# Mutating a nanobody against a Chloroflexota nucleic acid-binding protein

The target is a nucleic acid-binding protein from Chloroflexota, or possibly one domain of it: MNLRYGSLRSCISCGLKVHKDQLLRLVSNAPGEVKLDRTGKHPGRGAYLCNKGECWESGLKKNRLERTLRVNISTVNKNMILQEIAASV

The starting binder is a nanobody (VHH) of 116 residues: QVQLQESGGGLVQPGGSLRLSCAASGDISSIKSIGWYRQSPGKQRELVATIAGGGTAYHVYSVKGRFTISRENAKNAWYLQMNSLKPEDTGVYYCHALLRSGSQSWGQGTQVTVSS

Structure prediction before any mutation:
Amino acid sequence: MNLRYGSLRSCISCGLKVHKDQLLRLVSNAPGEVKLDRTGKHPGRGAYLCNKGECWESGLKKNRLERTLRVNISTVNKNMILQEIAASV
Amino acid sequence: QVQLQESGGGLVQPGGSLRLSCAASGDISSIKSIGWYRQSPGKQRELVATIAGGGTAYHVYSVKGRFTISRENAKNAWYLQMNSLKPEDTGVYYCHALLRSGSQSWGQGTQVTVSS
């Protein structure tokens, strides 16, 4: 595997550290709103998840996403993010 | 605008099966994905399963292998087949449409009760 060190990211759910291109990126779009960043080019802090359902559900529970992105996120918004991620794959 | 109407809920014994239906009307082409949500007593509404326009489905871990979401394109209808039902599956089940605009549409809900 030919990885550049500075491009590694950790899944907020399971902790797996791999190249960021192998992870889904979530970003804060507005106060209290988080979205899937399909381009990887959205400015600001990202939260990363493995592209598998167990990591999606675990990463969106409790305060993991909120701590990583430093925003408040409603349960409804988290469920809609889950629905959006699932629709993208 | 999209309007959604659920049906098929009811009372069933543990281990039983139910099939929920969601009929959509209005601007069907605006629907990006359909989700089934449930609200158990004292809890917030949570996603159960979702299906995208391309047919890709996702089921949350707690129902995977027991529930199957599907679509019937000819009828503008979506279904949730629920097998091996457990008391913890009790709740009001809602059909939800995520629109391409980012807007949402919700049905009125159908009660599912799993009890001896």
């Amino acid at each position: 595997m030919n990885l550049r060190y500075g491009s590694l990211r950790s899944c907020i759910s399971c902790g797996l550290k791999v190249h960021k291109d192998q992870l889904l990126r979530l970003v804060s779009n507005a106060p209290g709103e988080v979205k899937l960043d399909r381009t990887g080019k959205h400015p600001g802090r990202g939260a990363y998840l493995c592209n598998k359902g167990e990591c999606w559900e675990s990463g969106l529970k409790k305060n993991r996403l909120e701590r990583t992105l430093r925003v408040n996120i409603s349960t409804v918004n988290k469920n809609m993010i889950l629905q959006e991620i699932a629709a993208s794959v | 605008q999209v309007q959604l109407q659920e049906s098929g809920g009811g009372l069933v014994q543990p281990g039983g099966s139910l099939r929920l239906s969601c009929a959509a009307s209005g601007d069907i082409s605006s629907i990006k994905s359909i989700g089934w949500y449930r609200q158990s007593p004292g809890k917030q509404r949570e996603l159960v399963a979702t299906i995208a326009g391309g047919g890709t489905a996702y089921h949350v871990y707690s129902v995977k292998g027991r529930f199957t979401i599907s679509r019937e394109n000819a009828k503008n209808a979506w279904y949730l087949q629920m097998n091996s039902l457990k008391p913890e599956d009790t709740g009001v089940y809602y059909c939800h449409a995520l629109l391409r605009s980012g807007s949402q549409s919700w049905g009125q809900g159908t009660q599912v009760t799993v009890s001896s």

The site is mostly helical, taking in the target's Gly53, Trp56 and Glu57 and a stretch from Thr75 to Ala87. The nanobody meets it with framework residues as well as its CDR loops. Numbering runs sequentially along each chain, not by an antibody scheme.

All structures and binding outcomes here are computed predictions, and none comes from an experiment. Each variant is built on, and compared with, the best nanobody so far, called the working design.

1. What happens when CDR3 takes L99F and S103G together? The pair is predicted to strengthen binding. Neither position makes a steady contact with the target before or after, so the contacts do not explain the gain, and neither mutation can be credited alone. Both enter the working design.

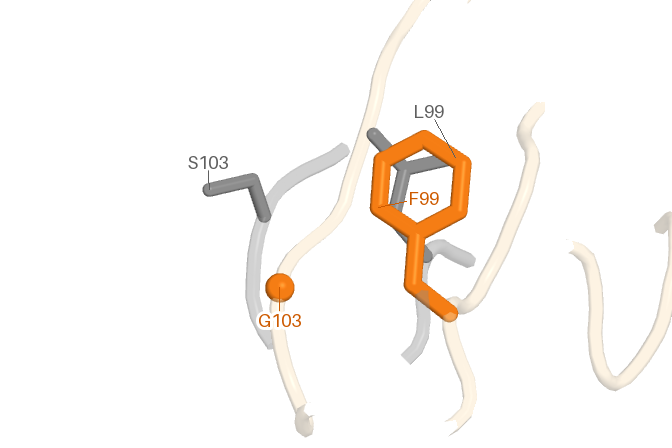
L99F and S103G, with old side chains in gray and new ones in orange; target residues, blue in the close-ups, are too distant to appear here. In every panel, a dashed line is a polar contact in that particular model; only those that persist from model to model count as bonds in the text.

2. How does S33D in CDR1 fare? The modelled interaction gets much weaker. The nanobody's Ser33 hydrogen-bonds to the target's Gln83, whereas the aspartate variant has no reliable pose. A charged group may be costly to bury beside this neutral amide, and aspartate also needs more room than serine.

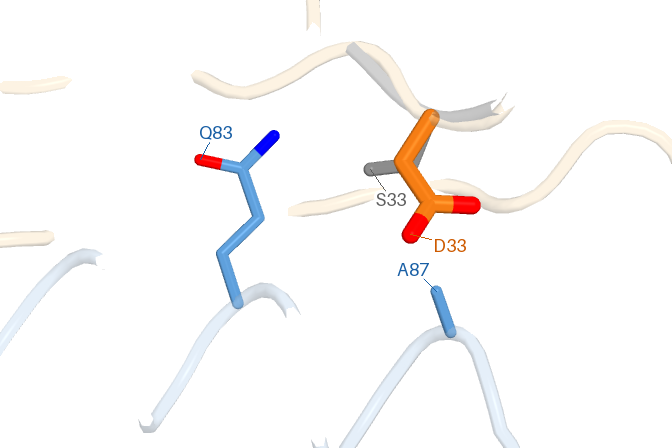
S33D laid onto the working design's pose, beside target Gln83 and Ala87.

3. What about G35Y in CDR1 with Y58I in CDR2? This variant is predicted to bind far more weakly. In the working design, Gly35 only grazes target Gln83. The nanobody's Tyr58 lies against target Gly53, Trp56, Glu57, Leu82 and Ala86, and hydrogen-bonds to Glu57 and the Gly53 backbone. The variant cannot be placed with confidence, and the cause could be crowding at position 35, loss of the tyrosine at 58, or both.

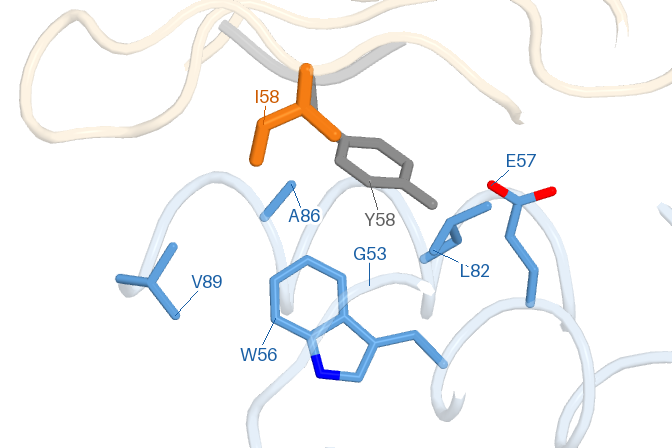
Y58I laid onto the working design's pose, among target Gly53, Trp56, Glu57, Leu82 and Ala86.

4. What do A52Y and Y58V do in CDR2? They are predicted to weaken binding greatly. The nanobody's small Ala52, which rests on target Ala87, becomes a bulky aromatic, while valine has neither the reach nor the hydroxyl of its Tyr58. No trustworthy pose emerges, and either mutation could be responsible.

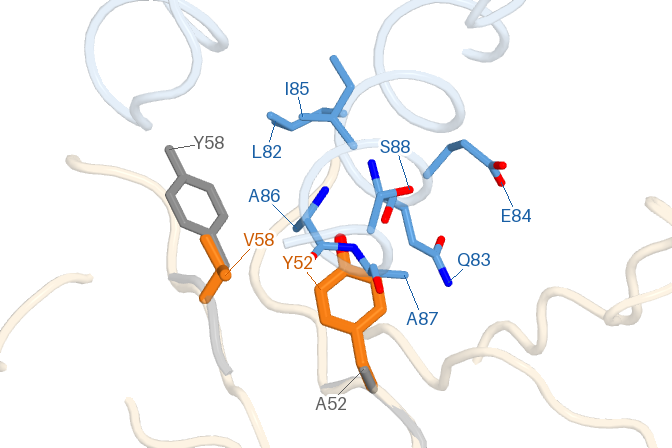
A52Y and Y58V laid onto the working design's pose, along target Leu82 to Ser88.

5. How does Y58P do on its own? The modelled interaction becomes far weaker. Proline keeps none of the tyrosine's steady contacts. The nanobody's His59 and Tyr61 pick up some packing, but its Gln44 and Ala52 lose theirs, and its Leu47 loses a backbone hydrogen bond to target Asn79. This suggests that the tyrosine helps seat the whole interface, although proline may also distort the backbone.

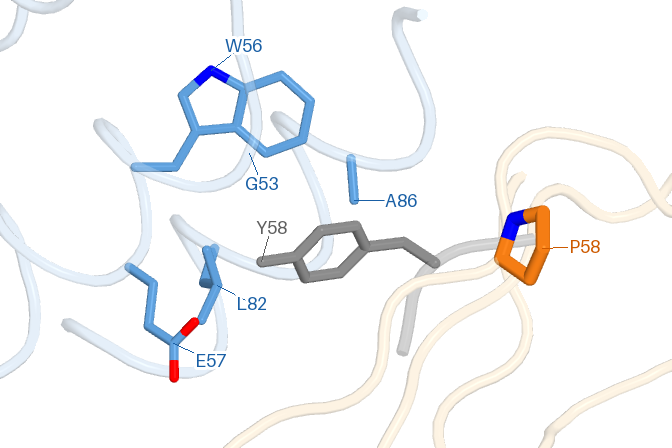
Y58P with target Gly53, Trp56, Glu57, Leu82 and Ala86.

6. What follows from K32R and S33K in CDR1? Predicted binding is much weaker. The nanobody's Lys32 touches target Ala87 and sits near the positive charge of target Arg38. Arginine retains that like charge, and lysine at 33 adds another in place of the serine that bonds to target Gln83. Repulsion and bulk are plausible causes, but there is no dependable pose to check.

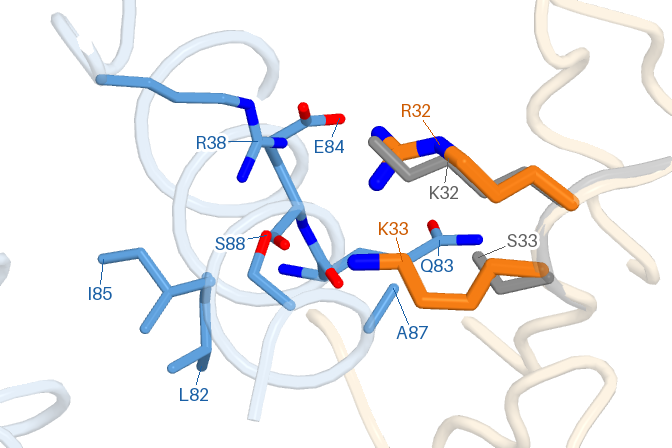
K32R and S33K laid onto the working design's pose, near target Arg38, Gln83 and Ala87.

7. Does S33A make a difference? Predicted binding stays about the same. Alanine gives up the hydrogen bond to target Gln83 and only brushes that residue and Ala87, while the nanobody's Thr50 gains a hydrogen bond to the same glutamine. The serine's bond seems dispensable, perhaps because the threonine compensates. The working design keeps Ser33.

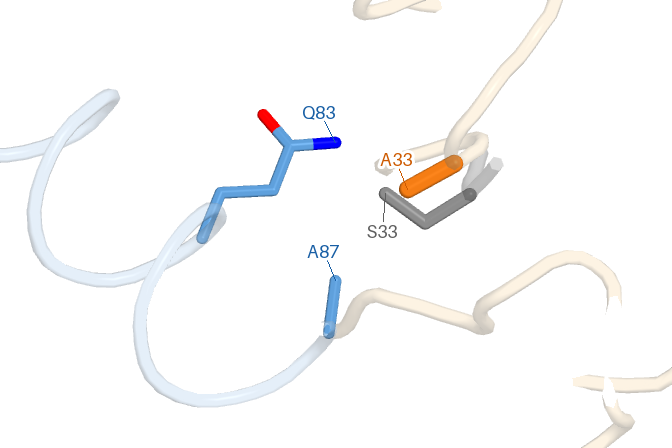
S33A beside target Gln83 and Ala87.

8. And S33R? It is predicted to weaken binding sharply. A long, positive side chain replaces the serine that bonds to target Gln83, and no convincing pose results. Since aspartate also fares badly and alanine is tolerated, the position appears to need something small and neutral.

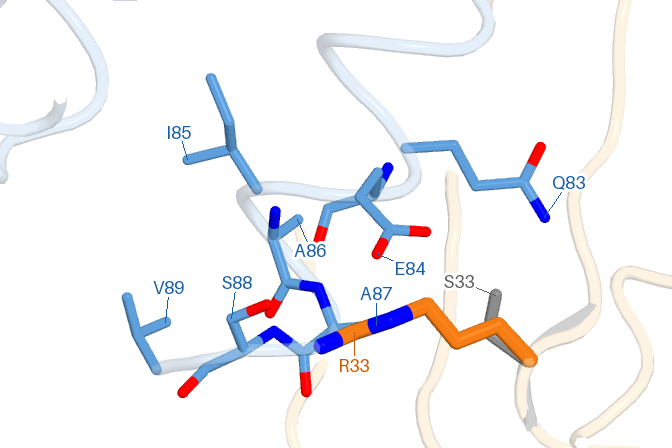
S33R laid onto the working design's pose, along target Gln83 to Val89.

9. What is the effect of Y58F with H59L in CDR2? The variant is predicted to bind more weakly. Phenylalanine packs against the same target residues as tyrosine but cannot hydrogen-bond to target Glu57 or the Gly53 backbone. The nanobody's position 59 hardly meets that glutamate with either side chain. The missing hydroxyl is therefore the likelier cause, though this pairing does not isolate it.

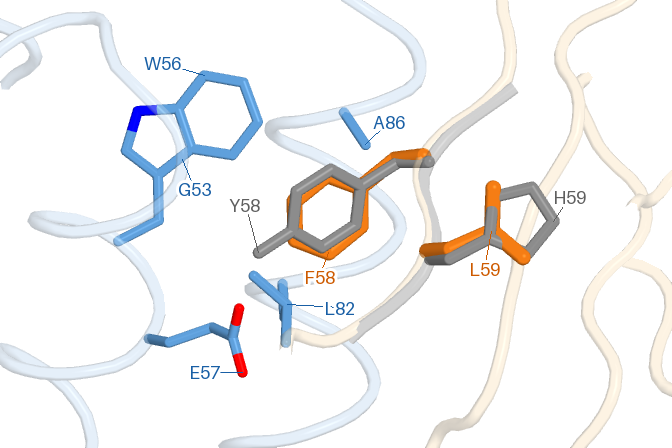
Y58F and H59L with target Gly53, Trp56, Glu57, Leu82 and Ala86.

10. Where does Q104M in CDR3 lead? The modelled interaction is essentially unchanged. Glutamine and methionine each lie against target Met80, so the more hydrophobic side chain finds no new partner. The working design retains Gln104.

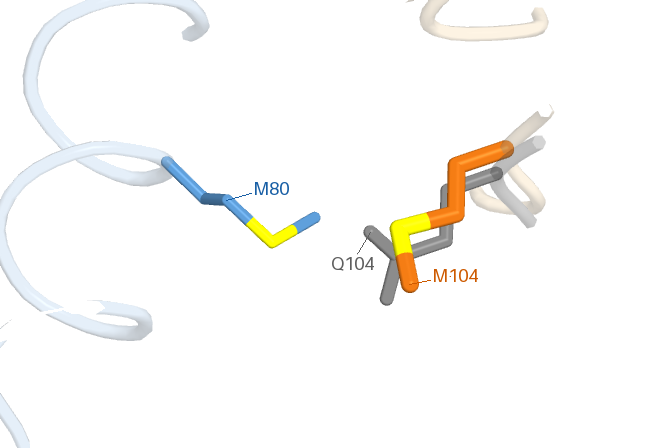
Q104M beside target Met80.

11. How does S33N compare? It is predicted to bind much more weakly. Asparagine presses against target Gln83 without forming the serine's hydrogen bond, and the backbone bond between nanobody Leu47 and target Asn79 disappears. Because asparagine is neutral, charge cannot be the whole problem at position 33. Even modest extra bulk seems to disturb the fit.

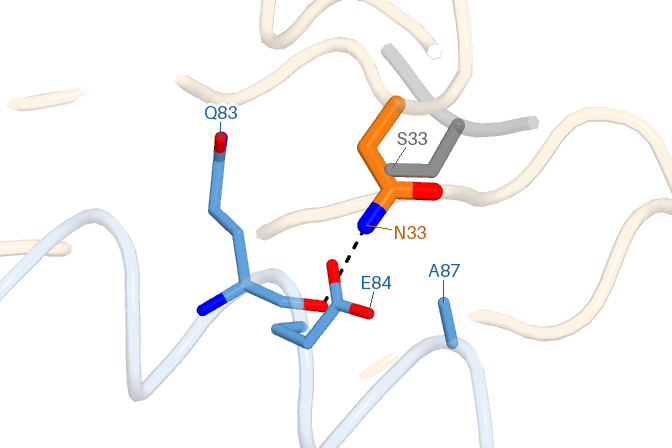
S33N with target Gln83, Glu84 and Ala87.

12. What does H96V do in CDR3? This variant is predicted to bind more tightly. The nanobody's His96 leans on target Met80 and hydrogen-bonds to target Gln83, while valine only skims the glutamine. Losing contacts does not in itself explain a gain. Possibly the smaller, nonpolar residue eases crowding or avoids the cost of burying a polar ring. H96V joins the working design.

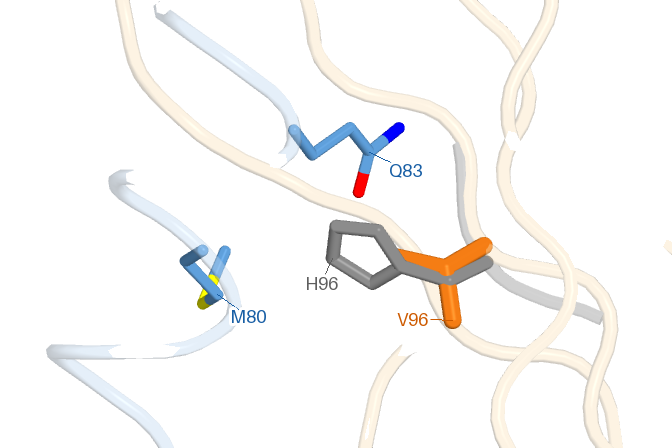
H96V beside target Met80 and Gln83.

13. What comes of G35N in CDR1? The modelled interaction gets far weaker. Asparagine packs against target Gln83, which glycine scarcely reaches, and the nanobody's Ser33, Tyr37 and Thr50 gain packing too. However, hydrogen bonds from Ser33 to target Gln83 and from Tyr37 to the target's Asn79 backbone are lost, as is the contact of nanobody Gln44 with target Thr75. The added side chain probably takes up space the glutamine needs, shifting the interface.

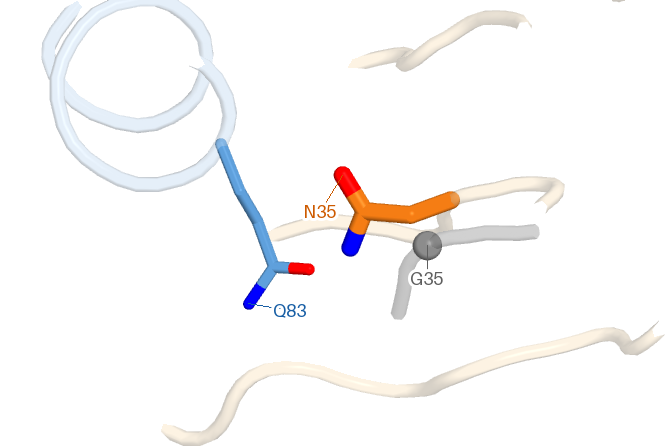
G35N beside target Gln83.

14. How do S29F and S33A behave together in CDR1? They leave predicted binding about where it was. The nanobody's position 29 has no lasting contact with the target as serine or phenylalanine. Its Ala33 again gives up the bond to target Gln83, while its Thr50 forms one and its Tyr37 packs against that glutamine. Neither mutation is kept.

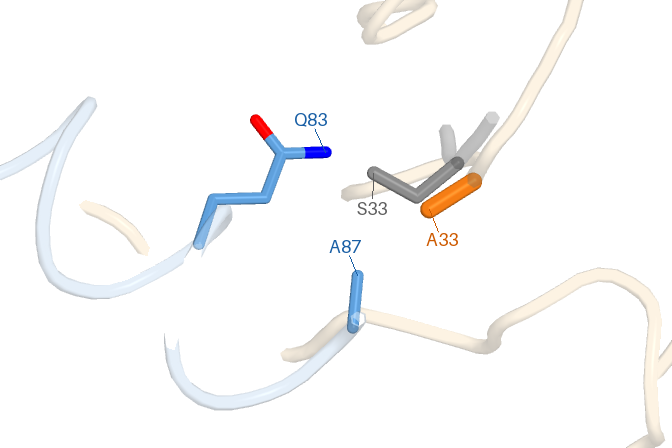
S33A with target Gln83 and Ala87.

15. What happens with Y58F plus V96H, which restores the original histidine? The combination is predicted to weaken binding greatly. The nanobody's Phe58 keeps the ring's packing but lacks the hydroxyl's hydrogen bonds. Its His96 regains contact with target Met80 and Gln83, and its Tyr37 loses the bond to the target's Asn79 backbone. Variants 9 and 12 suggest that both mutations contribute, in unknown shares.

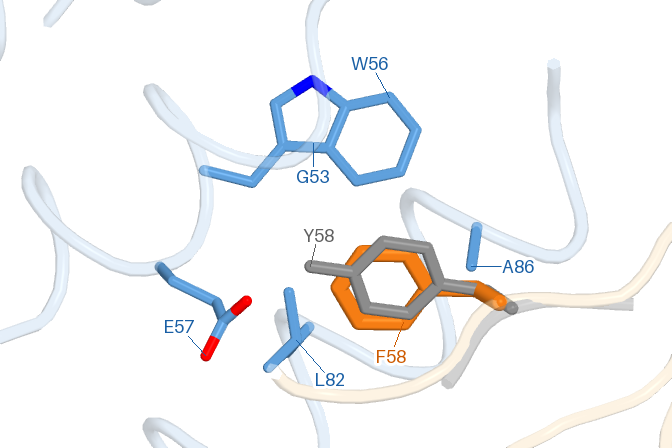
Y58F among target Gly53, Trp56, Glu57, Leu82 and Ala86.

16. Does T50N in CDR2 change anything? The modelled interaction is about as strong as before. Asparagine keeps the threonine's packing on target Gln83, adds a hydrogen bond to it and reaches target Ala86. Among other shifts, nanobody Lys32 gains a bond to target Ser88, but nanobody Ser33 loses its bond to the glutamine, and packing on target Asn79 falls away. Gains and losses appear to cancel, and Thr50 stays in the working design.

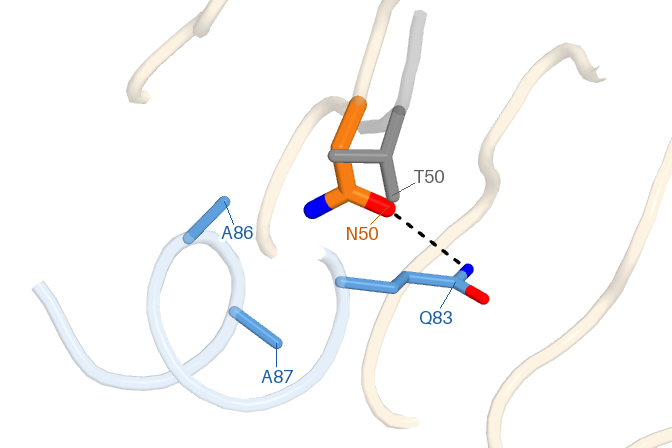
T50N with target Gln83, Ala86 and Ala87.

17. What does S33A do alone, with the nanobody's Val96 in place? Predicted binding holds roughly level. Alanine sits lightly against target Gln83 and Ala87, and nanobody Thr50 again supplies a hydrogen bond to the glutamine as the serine's is lost. The mutation is not carried forward.

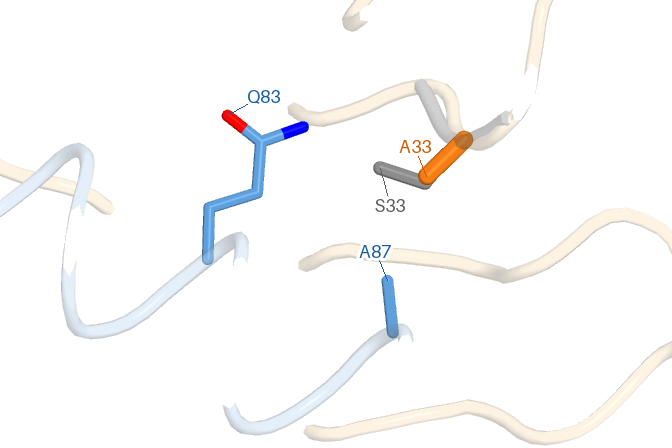
S33A next to target Gln83 and Ala87.

The best design overall carries L99F, S103G and H96V: QVQLQESGGGLVQPGGSLRLSCAASGDISSIKSIGWYRQSPGKQRELVATIAGGGTAYHVYSVKGRFTISRENAKNAWYLQMNSLKPEDTGVYYCVALFRSGGQSWGQGTQVTVSS

It is predicted to bind far more tightly than the starting nanobody, though confidence in its modelled interface is only moderate.

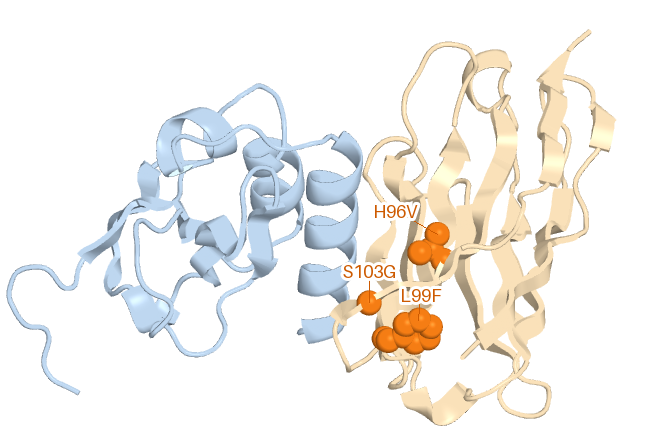
The final complex, with the target in pale blue, the nanobody in pale orange and side chains that differ from the start as orange spheres.

So what does this target want from a binder? The predictions favor tyrosine at nanobody position 58, with its ring against target Gly53, Trp56, Glu57, Leu82 and Ala86 and its hydroxyl available for hydrogen bonds. Every variant that replaces it is predicted to bind more weakly, although only Y58P changes it alone. The framework also carries the modelled interface: Tyr37 and Leu47 hold target Asn79 and Gln83, while the nanobody's Val60 and Tyr61 meet target Glu57. No variant tests alternatives at those positions.

Around target Gln83, the predictions favor compact, neutral residues on the nanobody: serine or alanine at 33, glycine at 35, and valine over histidine at 96. Position 50 accepts threonine or asparagine, and 104 accepts glutamine or methionine. The nanobody's Phe99 and Gly103 are favored as a pair, for reasons the contacts do not reveal. The changes to avoid are larger or charged side chains at 33, added bulk at 35 and loss of the tyrosine at 58. In these models, leaving room for the target's Gln83 seems to matter more than adding contacts to it.